# Mutating a nanobody against a small peptidoglycan-associated lipoprotein

The target is a small peptidoglycan-associated lipoprotein from Bacillales, possibly a single domain of it: MKGLPLIIITALLFMTSSCNHKEVKKELKIDDSVKQLIFFTDNKQYEQEISYYDAIIELKRSYPDLIKNMKIITASESSHISNYNVENCPAMLLVYQDKVIVEIKGTVPKEKIIHPLADAMDEKD

The starting binder is a 114-residue nanobody: QVQLVETGGGLVQPGGSLRLSCTASGFTDDIVAMTWYRQAPGKQRELVAVIYIFNDQTNYTDSVRGRFTISRDNTKNMVYLQMNSLKPEDTAVYYCNVNRSSSWGQGTQVTVSS

Backbone model:
Amino acid sequence: MKGLPLIIITALLFMTSSCNHKEVKKELKIDDSVKQLIFFTDNKQYEQEISYYDAIIELKRSYPDLIKNMKIITASESSHISNYNVENCPAMLLVYQDKVIVEIKGTVPKEKIIHPLADAMDEKD
Amino acid sequence: QVQLVETGGGLVQPGGSLRLSCTASGFTDDIVAMTWYRQAPGKQRELVAVIYIFNDQTNYTDSVRGRFTISRDNTKNMVYLQMNSLKPEDTAVYYCNVNRSSSWGQGTQVTVSS
Repeated sequence: MKGLPLIIITALLFMTSSCNHKEVKKELKIDDSVKQLIFFTDNKQYEQEISYYDAIIELKRSYPDLIKNMKIITASESSHISNYNVENCPAMLLVYQDKVIVEIKGTVPKEKIIHPLADAMDEKD
Repeated sequence: QVQLVETGGGLVQPGGSLRLSCTASGFTDDIVAMTWYRQAPGKQRELVAVIYIFNDQTNYTDSVRGRFTISRDNTKNMVYLQMNSLKPEDTAVYYCNVNRSSSWGQGTQVTVSS
């Protein structure tokens, strides 16, 4: 066992140092027992996101834990995540039991953010 | 009704430090995010740093990550920007903002020059 792990460790170090140019993306870890909101934001496009902040203010009144636990991911961070990503920012994903149950993409009025999320939060499983 | 007052700007040499402060008053709605922006001459205003009040998560534009730190006073609607290792490229008027709204203060000038 120790001889085999030592050989394996040496081979892994050699392989990682020698030519593996593929970047390994990491999974975003979420608690799959709750509905998890993920907000994808772009640092350069603040005006395109105003409706998302208006939606967050309103949703916080009805679903305070959803907003308190919301994960905020930048465009640059999203490129390093393998399991929950979006083509463009701004966007929101609502995730439950490893499934995307709501997807909101792009600049839309706040009602097109609030209504799908509220409907999904009010649904029984 | 909403007032944003930025202070702490000035002239510094490259490699120097400044600490900006922002006082936000006149808000009647919940504050969910406080943000620093900057605008260099002839350029569009850009986000520098944000702090989300509901979970204290922070975010930075890539050019300042590791050099700038956003923070807030837990008891007041105040936000700070600690700027270390300043570069000439950081020269701009710095603005704070609440909830990424269209309301703006006058900003504070930061000039990094020898």

The site includes the target's helical residues Tyr46, Tyr53, Ile56, Ile57 and Lys60, along with a stretch from Ile67 to Thr74 that passes from helix through loop into strand. At the start, the binder's CDR1 loop lies against the helix carrying Tyr53, CDR2 follows the Ile67 to Thr74 stretch, and CDR3 and the framework meet Tyr46. Numbering is sequential along each chain and follows no antibody scheme.

All structures and binding effects described here are computed predictions, not measurements. Each candidate is made from, and compared with, the parent sequence, meaning the best design so far.

## Y52M

Binder Tyr52, in CDR2, hydrogen-bonds to target Tyr53 and rests against both Tyr53 and Ile72. What happens when it becomes methionine?

Predicted affinity is far lower, and no reliable binding pose emerges. Methionine is hydrophobic, but probably cannot stand in for a flat ring bearing a hydroxyl.

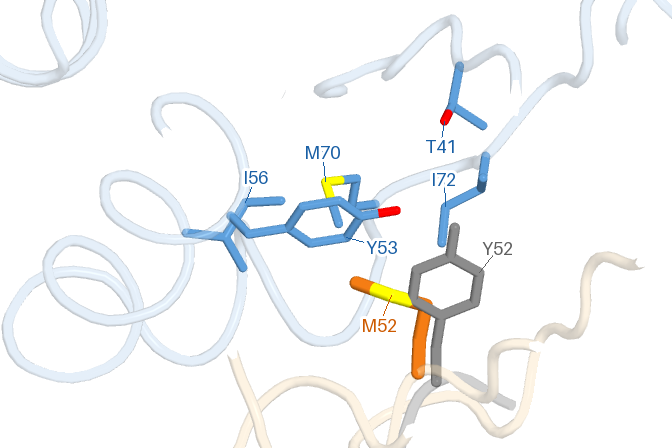
Y52M is shown with the old side chain in gray, the new one in orange, and target residues including Tyr53 and Ile72 in blue. Throughout, dashed lines are the polar contacts of just the one model drawn; some don't hold up in repeat predictions, and the text doesn't count them.

## Y52I

How does branched isoleucine fare in place of the same binder tyrosine, against target Tyr53 and Ile72?

It too gives much lower predicted affinity, with the binder's placement uncertain. Two aliphatic replacements now suggest that hydrophobicity alone is not enough here.

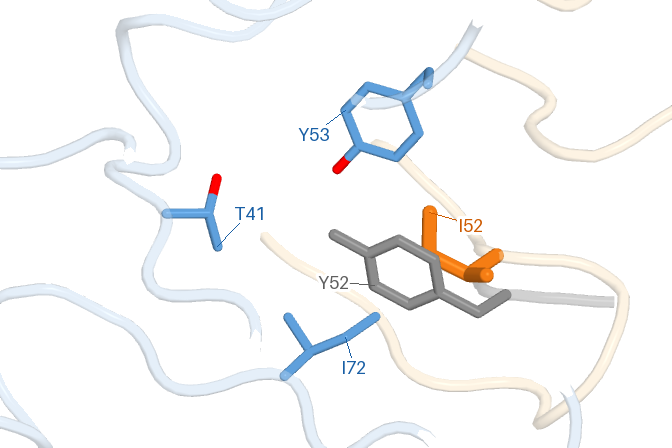
Y52I appears beside target Thr41, Tyr53 and Ile72.

## Y52P/N59D/R100I

Binder Tyr52 contacts target Tyr53 and Ile72, and binder Asn59 touches Thr74. In CDR3, Arg100 lies against target Tyr46 and Tyr53, hydrogen-bonds to the latter and forms a salt bridge with Glu49. What do proline, aspartate and isoleucine do in their respective places?

The candidate has far lower predicted affinity and no dependable pose. Losing Tyr52 could be enough to explain this, though the three effects cannot be separated.

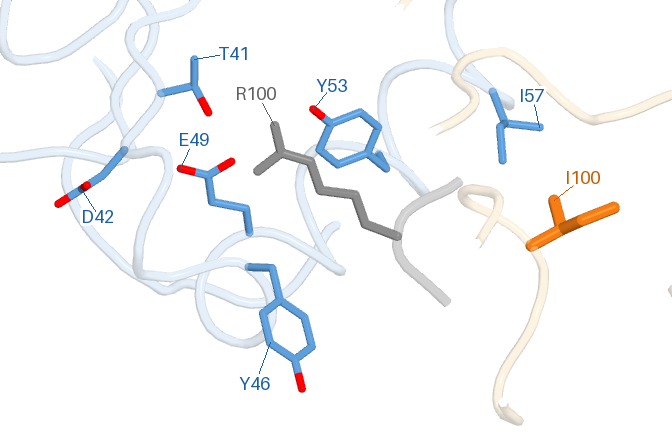
R100I is laid onto the earlier design's pose, near target Tyr46, Glu49 and Tyr53.

## Q57Y

Gln57 in the binder's CDR2 touches target Ile72 and hydrogen-bonds to its backbone. What does tyrosine bring to this position?

Predicted affinity is much lower. In a shifted pose, Tyr57 hydrogen-bonds to target Thr41 and contacts Thr41, Tyr53 and Ile72, while binder Arg100 gains a salt bridge with Asp54. However, binder Val32, Ala33 and Phe54 lose their respective contacts with target Ile56, Tyr53 and Ile72. The bulky ring seems to win its contacts at the expense of more useful packing.

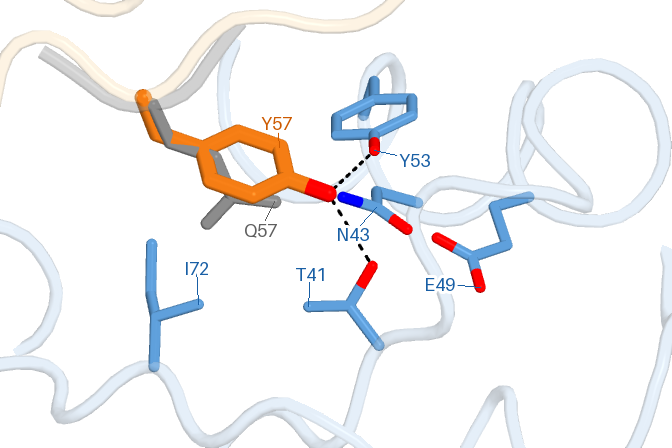
Q57Y is shown near target Thr41, Tyr53 and Ile72, with the old binder laid onto the new pose.

## N55Y

Binder Asn55, also in CDR2, hydrogen-bonds to the backbone of target Met70. How does tyrosine compare?

The mutation leaves predicted affinity far lower and the pose unresolved. A short amide can bond to a nearby backbone, whereas tyrosine probably holds its polar group too far out.

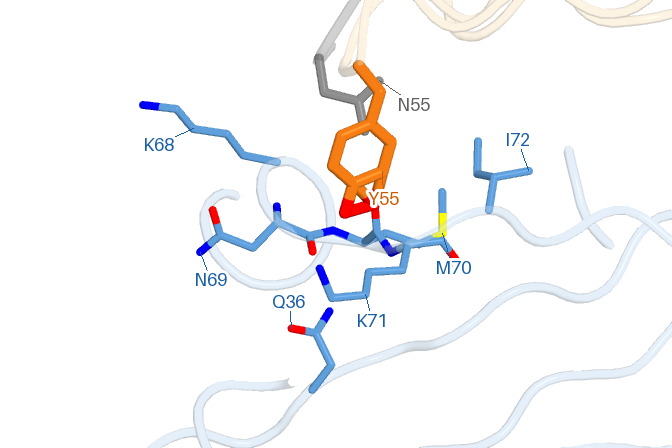
N55Y sits beside target Lys68, Met70 and Ile72.

## A33Q/Y52T/N55G

In the binder, Ala33 of CDR1 touches target Tyr53, Tyr52 contacts target Tyr53 and Ile72, and Asn55 bonds to the Met70 backbone. What follows when they become glutamine, threonine and glycine?

Predicted affinity is lower, and the nanobody docks differently. Gln33 touches and hydrogen-bonds to target Tyr46, Thr52 meets Tyr53, and Gly55 has no lasting contact. The new arrangement apparently does not repay the loss of CDR2's original grip.

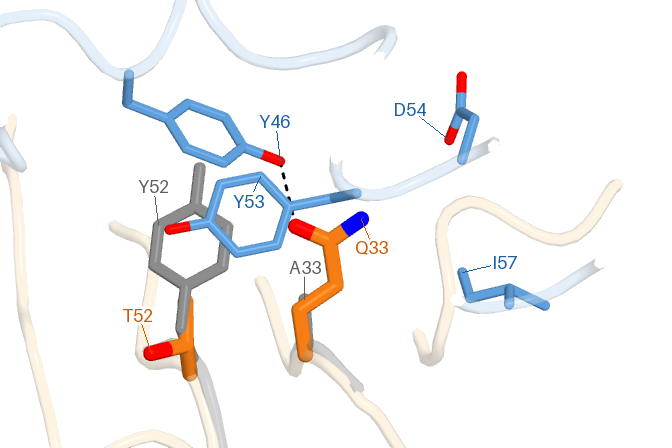
Y52T and A33Q are shown near target Tyr46 and Tyr53, with the old binder laid onto the new pose.

## F54P

Binder Phe54 sets its ring against a hydrophobic cluster of target Ile67, Met70 and Ile72. What is the effect of proline here?

Much lower predicted affinity results, without a trustworthy pose. Proline probably covers too little of the cluster, and its constrained backbone may also reshape CDR2.

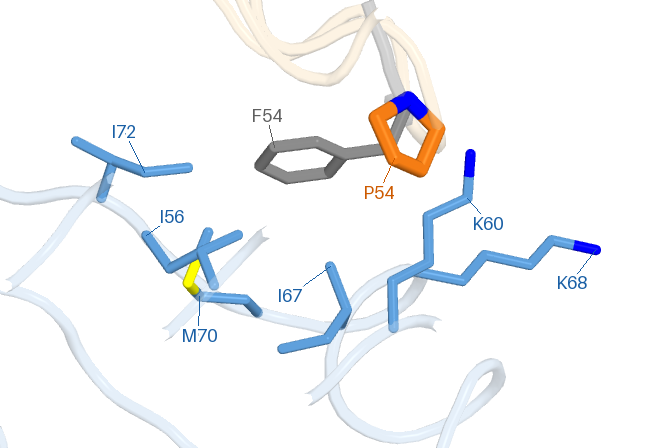
F54P is drawn with target Ile56, Ile67, Met70 and Ile72.

## F54L/N59R/R100G

Binder Phe54 contacts that cluster, Asn59 touches target Thr74, and Arg100 reaches target Tyr46, Glu49 and Tyr53. How do leucine, arginine and glycine fare in their places?

Together they make predicted affinity far lower. The binder cannot be placed with confidence, so no contacts reveal which mutation matters most.

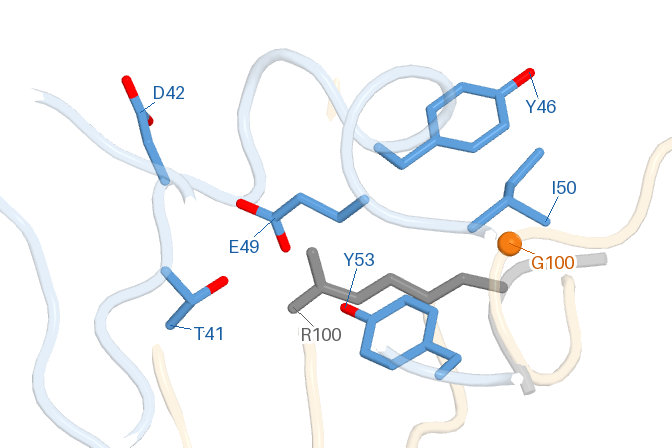
R100G appears near target Tyr46, Glu49 and Tyr53.

## F54W

What if binder Phe54 stays aromatic but grows into tryptophan, facing target Ile67, Met70 and Ile72?

Predicted affinity is again far lower, with no settled pose. With both proline and a larger ring disfavored, the position seems to need a particular size and shape.

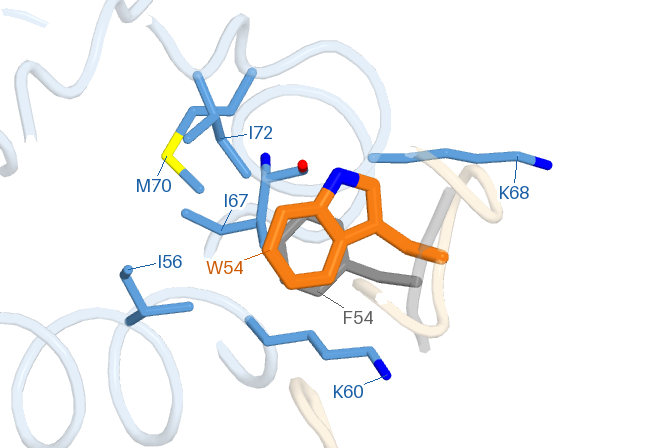
F54W is shown with target Ile56, Ile67, Met70 and Ile72.

## D30Y/A33N/F54L

Binder Asp30 forms a salt bridge with target Lys60, Ala33 touches target Tyr53, and Phe54 covers the hydrophobic cluster. What comes of changing them to tyrosine, asparagine and leucine?

This candidate's predicted affinity is lower, and its pose shifts. Tyr30 lies against target Tyr53 and Ile57 and hydrogen-bonds to Asp54, Asn33 has no stable partner, and Leu54 meets Ile56 instead of the cluster. Binder Val32 trades target Ile56 and Ile57 for Tyr53, and framework Tyr37 loses Tyr46. The new contacts appear to be worth less than the old.

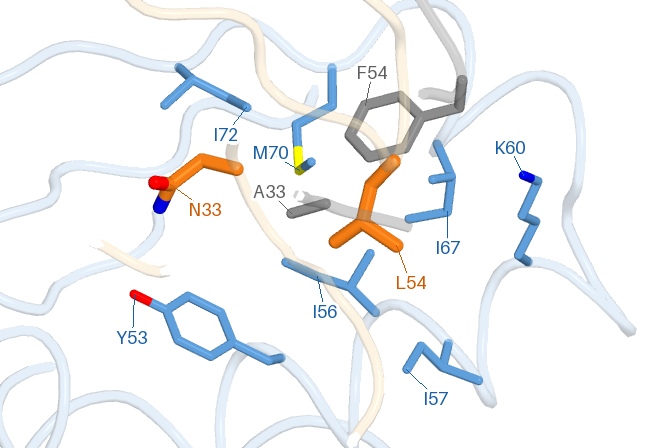
F54L and A33N are drawn with target Tyr53, Ile56, Met70 and Ile72.

## T58I

Binder Thr58 lies in CDR2 but makes no sustained contact with the target. Does isoleucine there make a difference?

Predicted affinity is higher, and T58I enters the parent sequence. Ile58 has no steady target contact either, so the contacts do not explain the gain. An effect on the loop's own conformation is one possibility.

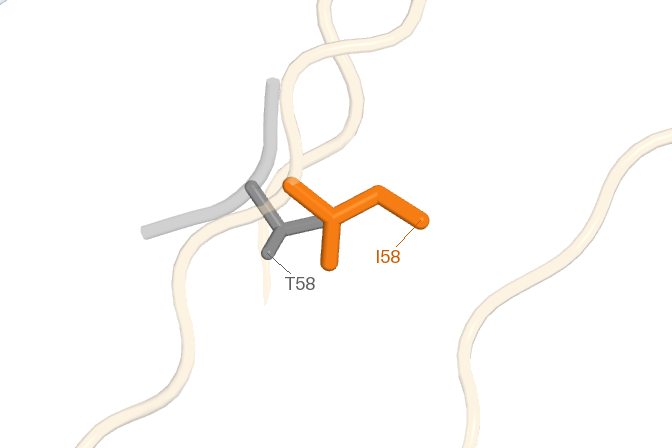
T58I is shown with no target residue close enough to draw.

## R100G

In the new parent sequence, binder Arg100 rests against target Tyr46 and Tyr53 and pairs with Glu49. What happens when glycine replaces it and nothing else changes?

The result is lower predicted affinity. Gly100 only grazes target Tyr46, Glu47, Ile50 and Tyr53, so the lost packing and salt bridge are the likely cost in this background.

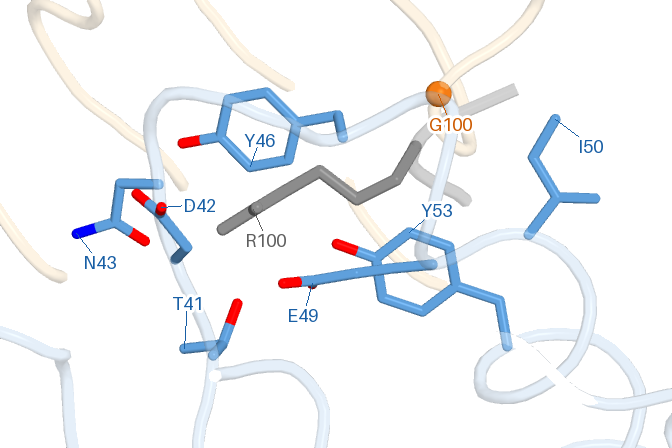
R100G is shown beside target Tyr46, Glu49, Ile50 and Tyr53.

## Q57S/N59I/R100G

Binder Gln57 touches target Ile72 and bonds to its backbone, Asn59 now only brushes Thr74, and Arg100 contacts target Tyr46, Glu49 and Tyr53. What do serine, isoleucine and glycine do together?

Predicted affinity is about the same, and the parent sequence stays. Ser57 and Gly100 make only faint contacts, while Ile59 settles against target Thr74. Binder Val32 gains contact with target Tyr53 and binder Asn55 gains a hydrogen bond to the Lys68 backbone, but Tyr52 loses its bond to target Tyr53. Gains and losses seem to cancel.

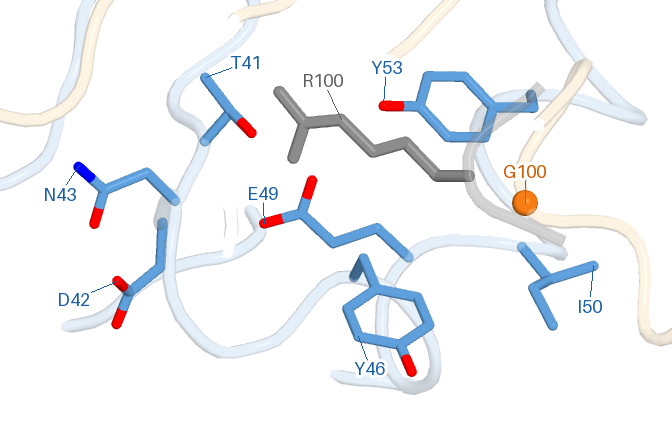
R100G is drawn near target Tyr46, Ile50 and Tyr53.

## I53T/Q57S/R100G

Binder Ile53, in CDR2, has no regular target contact. What if it becomes threonine while serine replaces Gln57, at target Ile72, and glycine replaces Arg100, at target Tyr46, Glu49 and Tyr53?

This combination has higher predicted affinity, and all three mutations are carried forward. Thr53 has no steady target contact, Ser57 skims target Ile72, and Gly100 skims Ile50 and Tyr53. Binder Asn55 again gains the bond to the Lys68 backbone, perhaps because smaller neighbors let CDR2 settle differently. No single mutation can take the credit, but one that is unfavorable alone, R100G, can evidently belong to a favorable set.

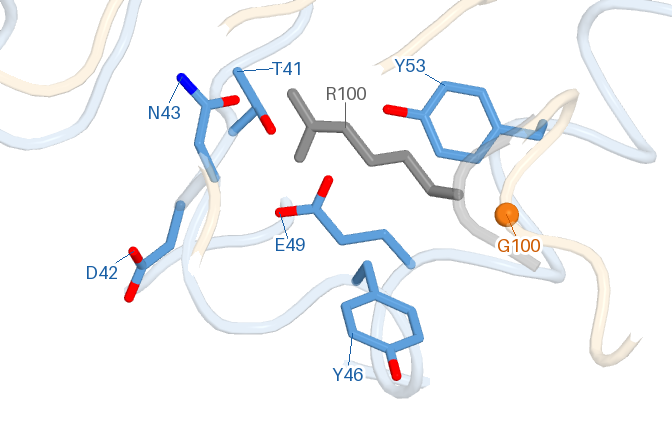
R100G appears with target Asn43, Tyr46, Glu49 and Tyr53.

## D29S/V32L/S57R

In the binder's CDR1, Asp29 now touches target Ile57, and Val32 lies against target Tyr53, Ile56 and Ile57. Binder Ser57 brushes Ile72. How do serine, leucine and arginine compare at these positions?

Predicted affinity is far lower, and no convincing pose is found. Crowding by leucine or arginine is plausible, but so is a cost from losing Asp29.

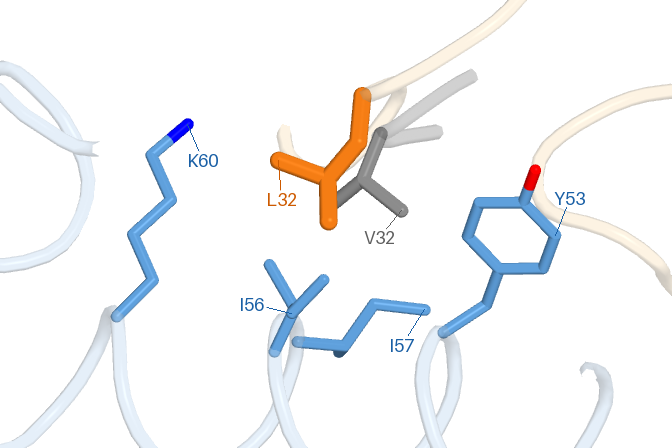
V32L faces target Tyr53, Ile56, Ile57 and Lys60.

## V50Y

Binder Val50, in CDR2, has no persistent contact with the target. What does tyrosine do in its place?

It makes predicted affinity much lower and leaves the pose uncertain. No lost contact of valine accounts for this, though the large ring may crowd the interface or disturb neighboring binder residues.

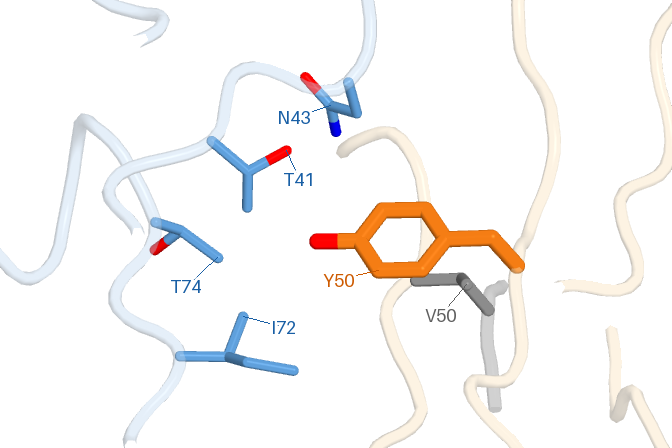
V50Y is shown near target Thr41, Asn43, Ile72 and Thr74.

## A33V

Binder Ala33 presents its methyl group to target Tyr53. How does the larger valine fare?

Predicted affinity is higher, so A33V joins the parent sequence. Val33 keeps the contact with target Tyr53, while binder Tyr52 stops packing against that ring. A little more nonpolar bulk probably covers the ring better. The polar glutamine and asparagine tried earlier do not keep this contact, although both come with other mutations.

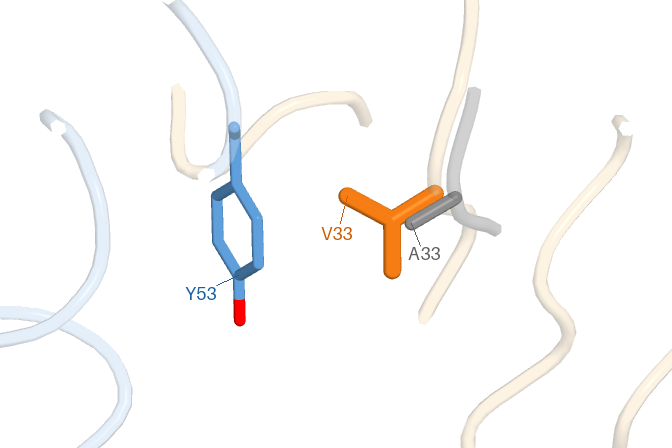
A33V is drawn beside target Tyr53.

## N55L

Binder Asn55 now hydrogen-bonds to the backbone at both target Lys68 and Met70. What happens with leucine, which is similar in size but nonpolar?

The candidate's predicted affinity is far lower. Leu55 leans on target Lys68 and Ile72, but its side chain cannot form hydrogen bonds. Binder Phe54 loses contact with Ile72, while binder Tyr52 gains a bond to target Asn43. Together with N55Y, this suggests that the exposed backbone needs a compact polar partner.

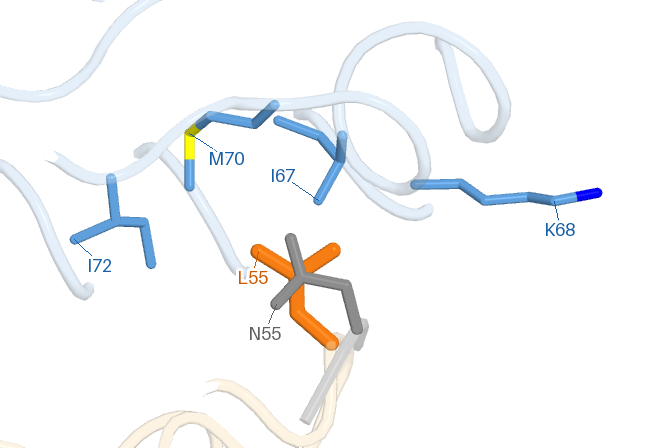
N55L sits near target Ile67, Lys68, Met70 and Ile72.

## D30H/Y52I/N59K

Binder Asp30 pairs with target Lys60, while binder Tyr52 and Asn59 rest on Ile72 and Thr74, respectively. What do histidine, isoleucine and lysine do in their places?

Predicted affinity is much lower, with no reliable pose. Y52I alone has a similar effect in the starting binder and may suffice here; removing the negative charge opposite Lys60 could add to it.

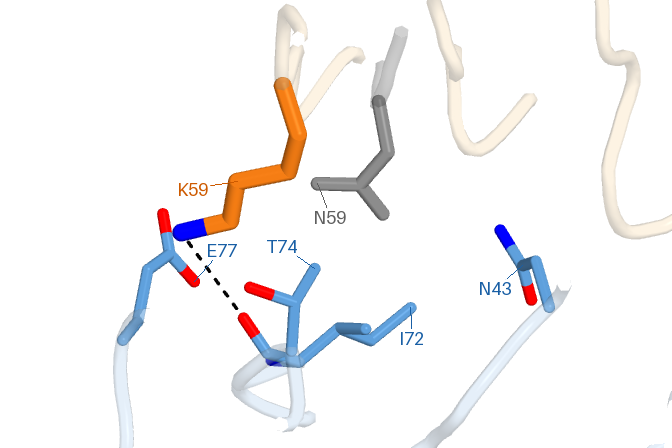
N59K is shown near target Asn43, Ile72, Thr74 and Glu77.

## The final design and what the target wants

The best design carries A33V/I53T/Q57S/T58I/R100G: QVQLVETGGGLVQPGGSLRLSCTASGFTDDIVVMTWYRQAPGKQRELVAVIYTFNDSINYTDSVRGRFTISRDNTKNMVYLQMNSLKPEDTAVYYCNVNGSSSWGQGTQVTVSS

Its predicted affinity is far higher than the starting nanobody's, and its interface is modelled with confidence.

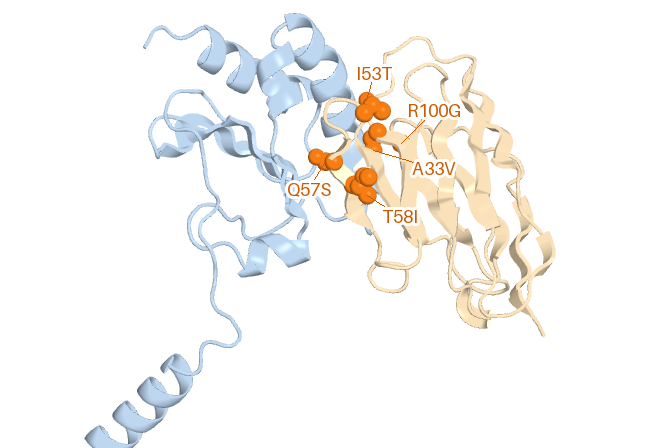
The whole final complex shows the target in pale blue, the binder in pale orange, and side chains that differ from the start as orange spheres.

The predictions favor a CDR1 that combines acidic and compact nonpolar side chains. Binder Asp29 and Asp30 form salt bridges with target Arg61 and Lys60, respectively. Binder Val32 covers target Tyr53, Ile56 and Ile57, and valine is preferred to alanine at binder position 33, against Tyr53.

In CDR2, they favor tyrosine at 52 against target Ile72, phenylalanine at 54 against target Ile56, Ile67, Met70 and Ile72, and asparagine at 55 to bond with the target backbone at Lys68 and Met70. Binder Asn59 touches target Thr74, and framework Tyr37 and Leu47 complete the interface at target Tyr46 and Asn43. Binder Ile58 is favored without steady contact, while Thr53, Ser57 and Gly100 are supported only as a group.

The predictions argue against replacing binder Tyr52, Phe54 or Asn55, and against bulky side chains at binder positions 50 and 57. Overall, they favor modest changes around the existing hydrophobic packing and backbone hydrogen bonds over new contacts that displace them.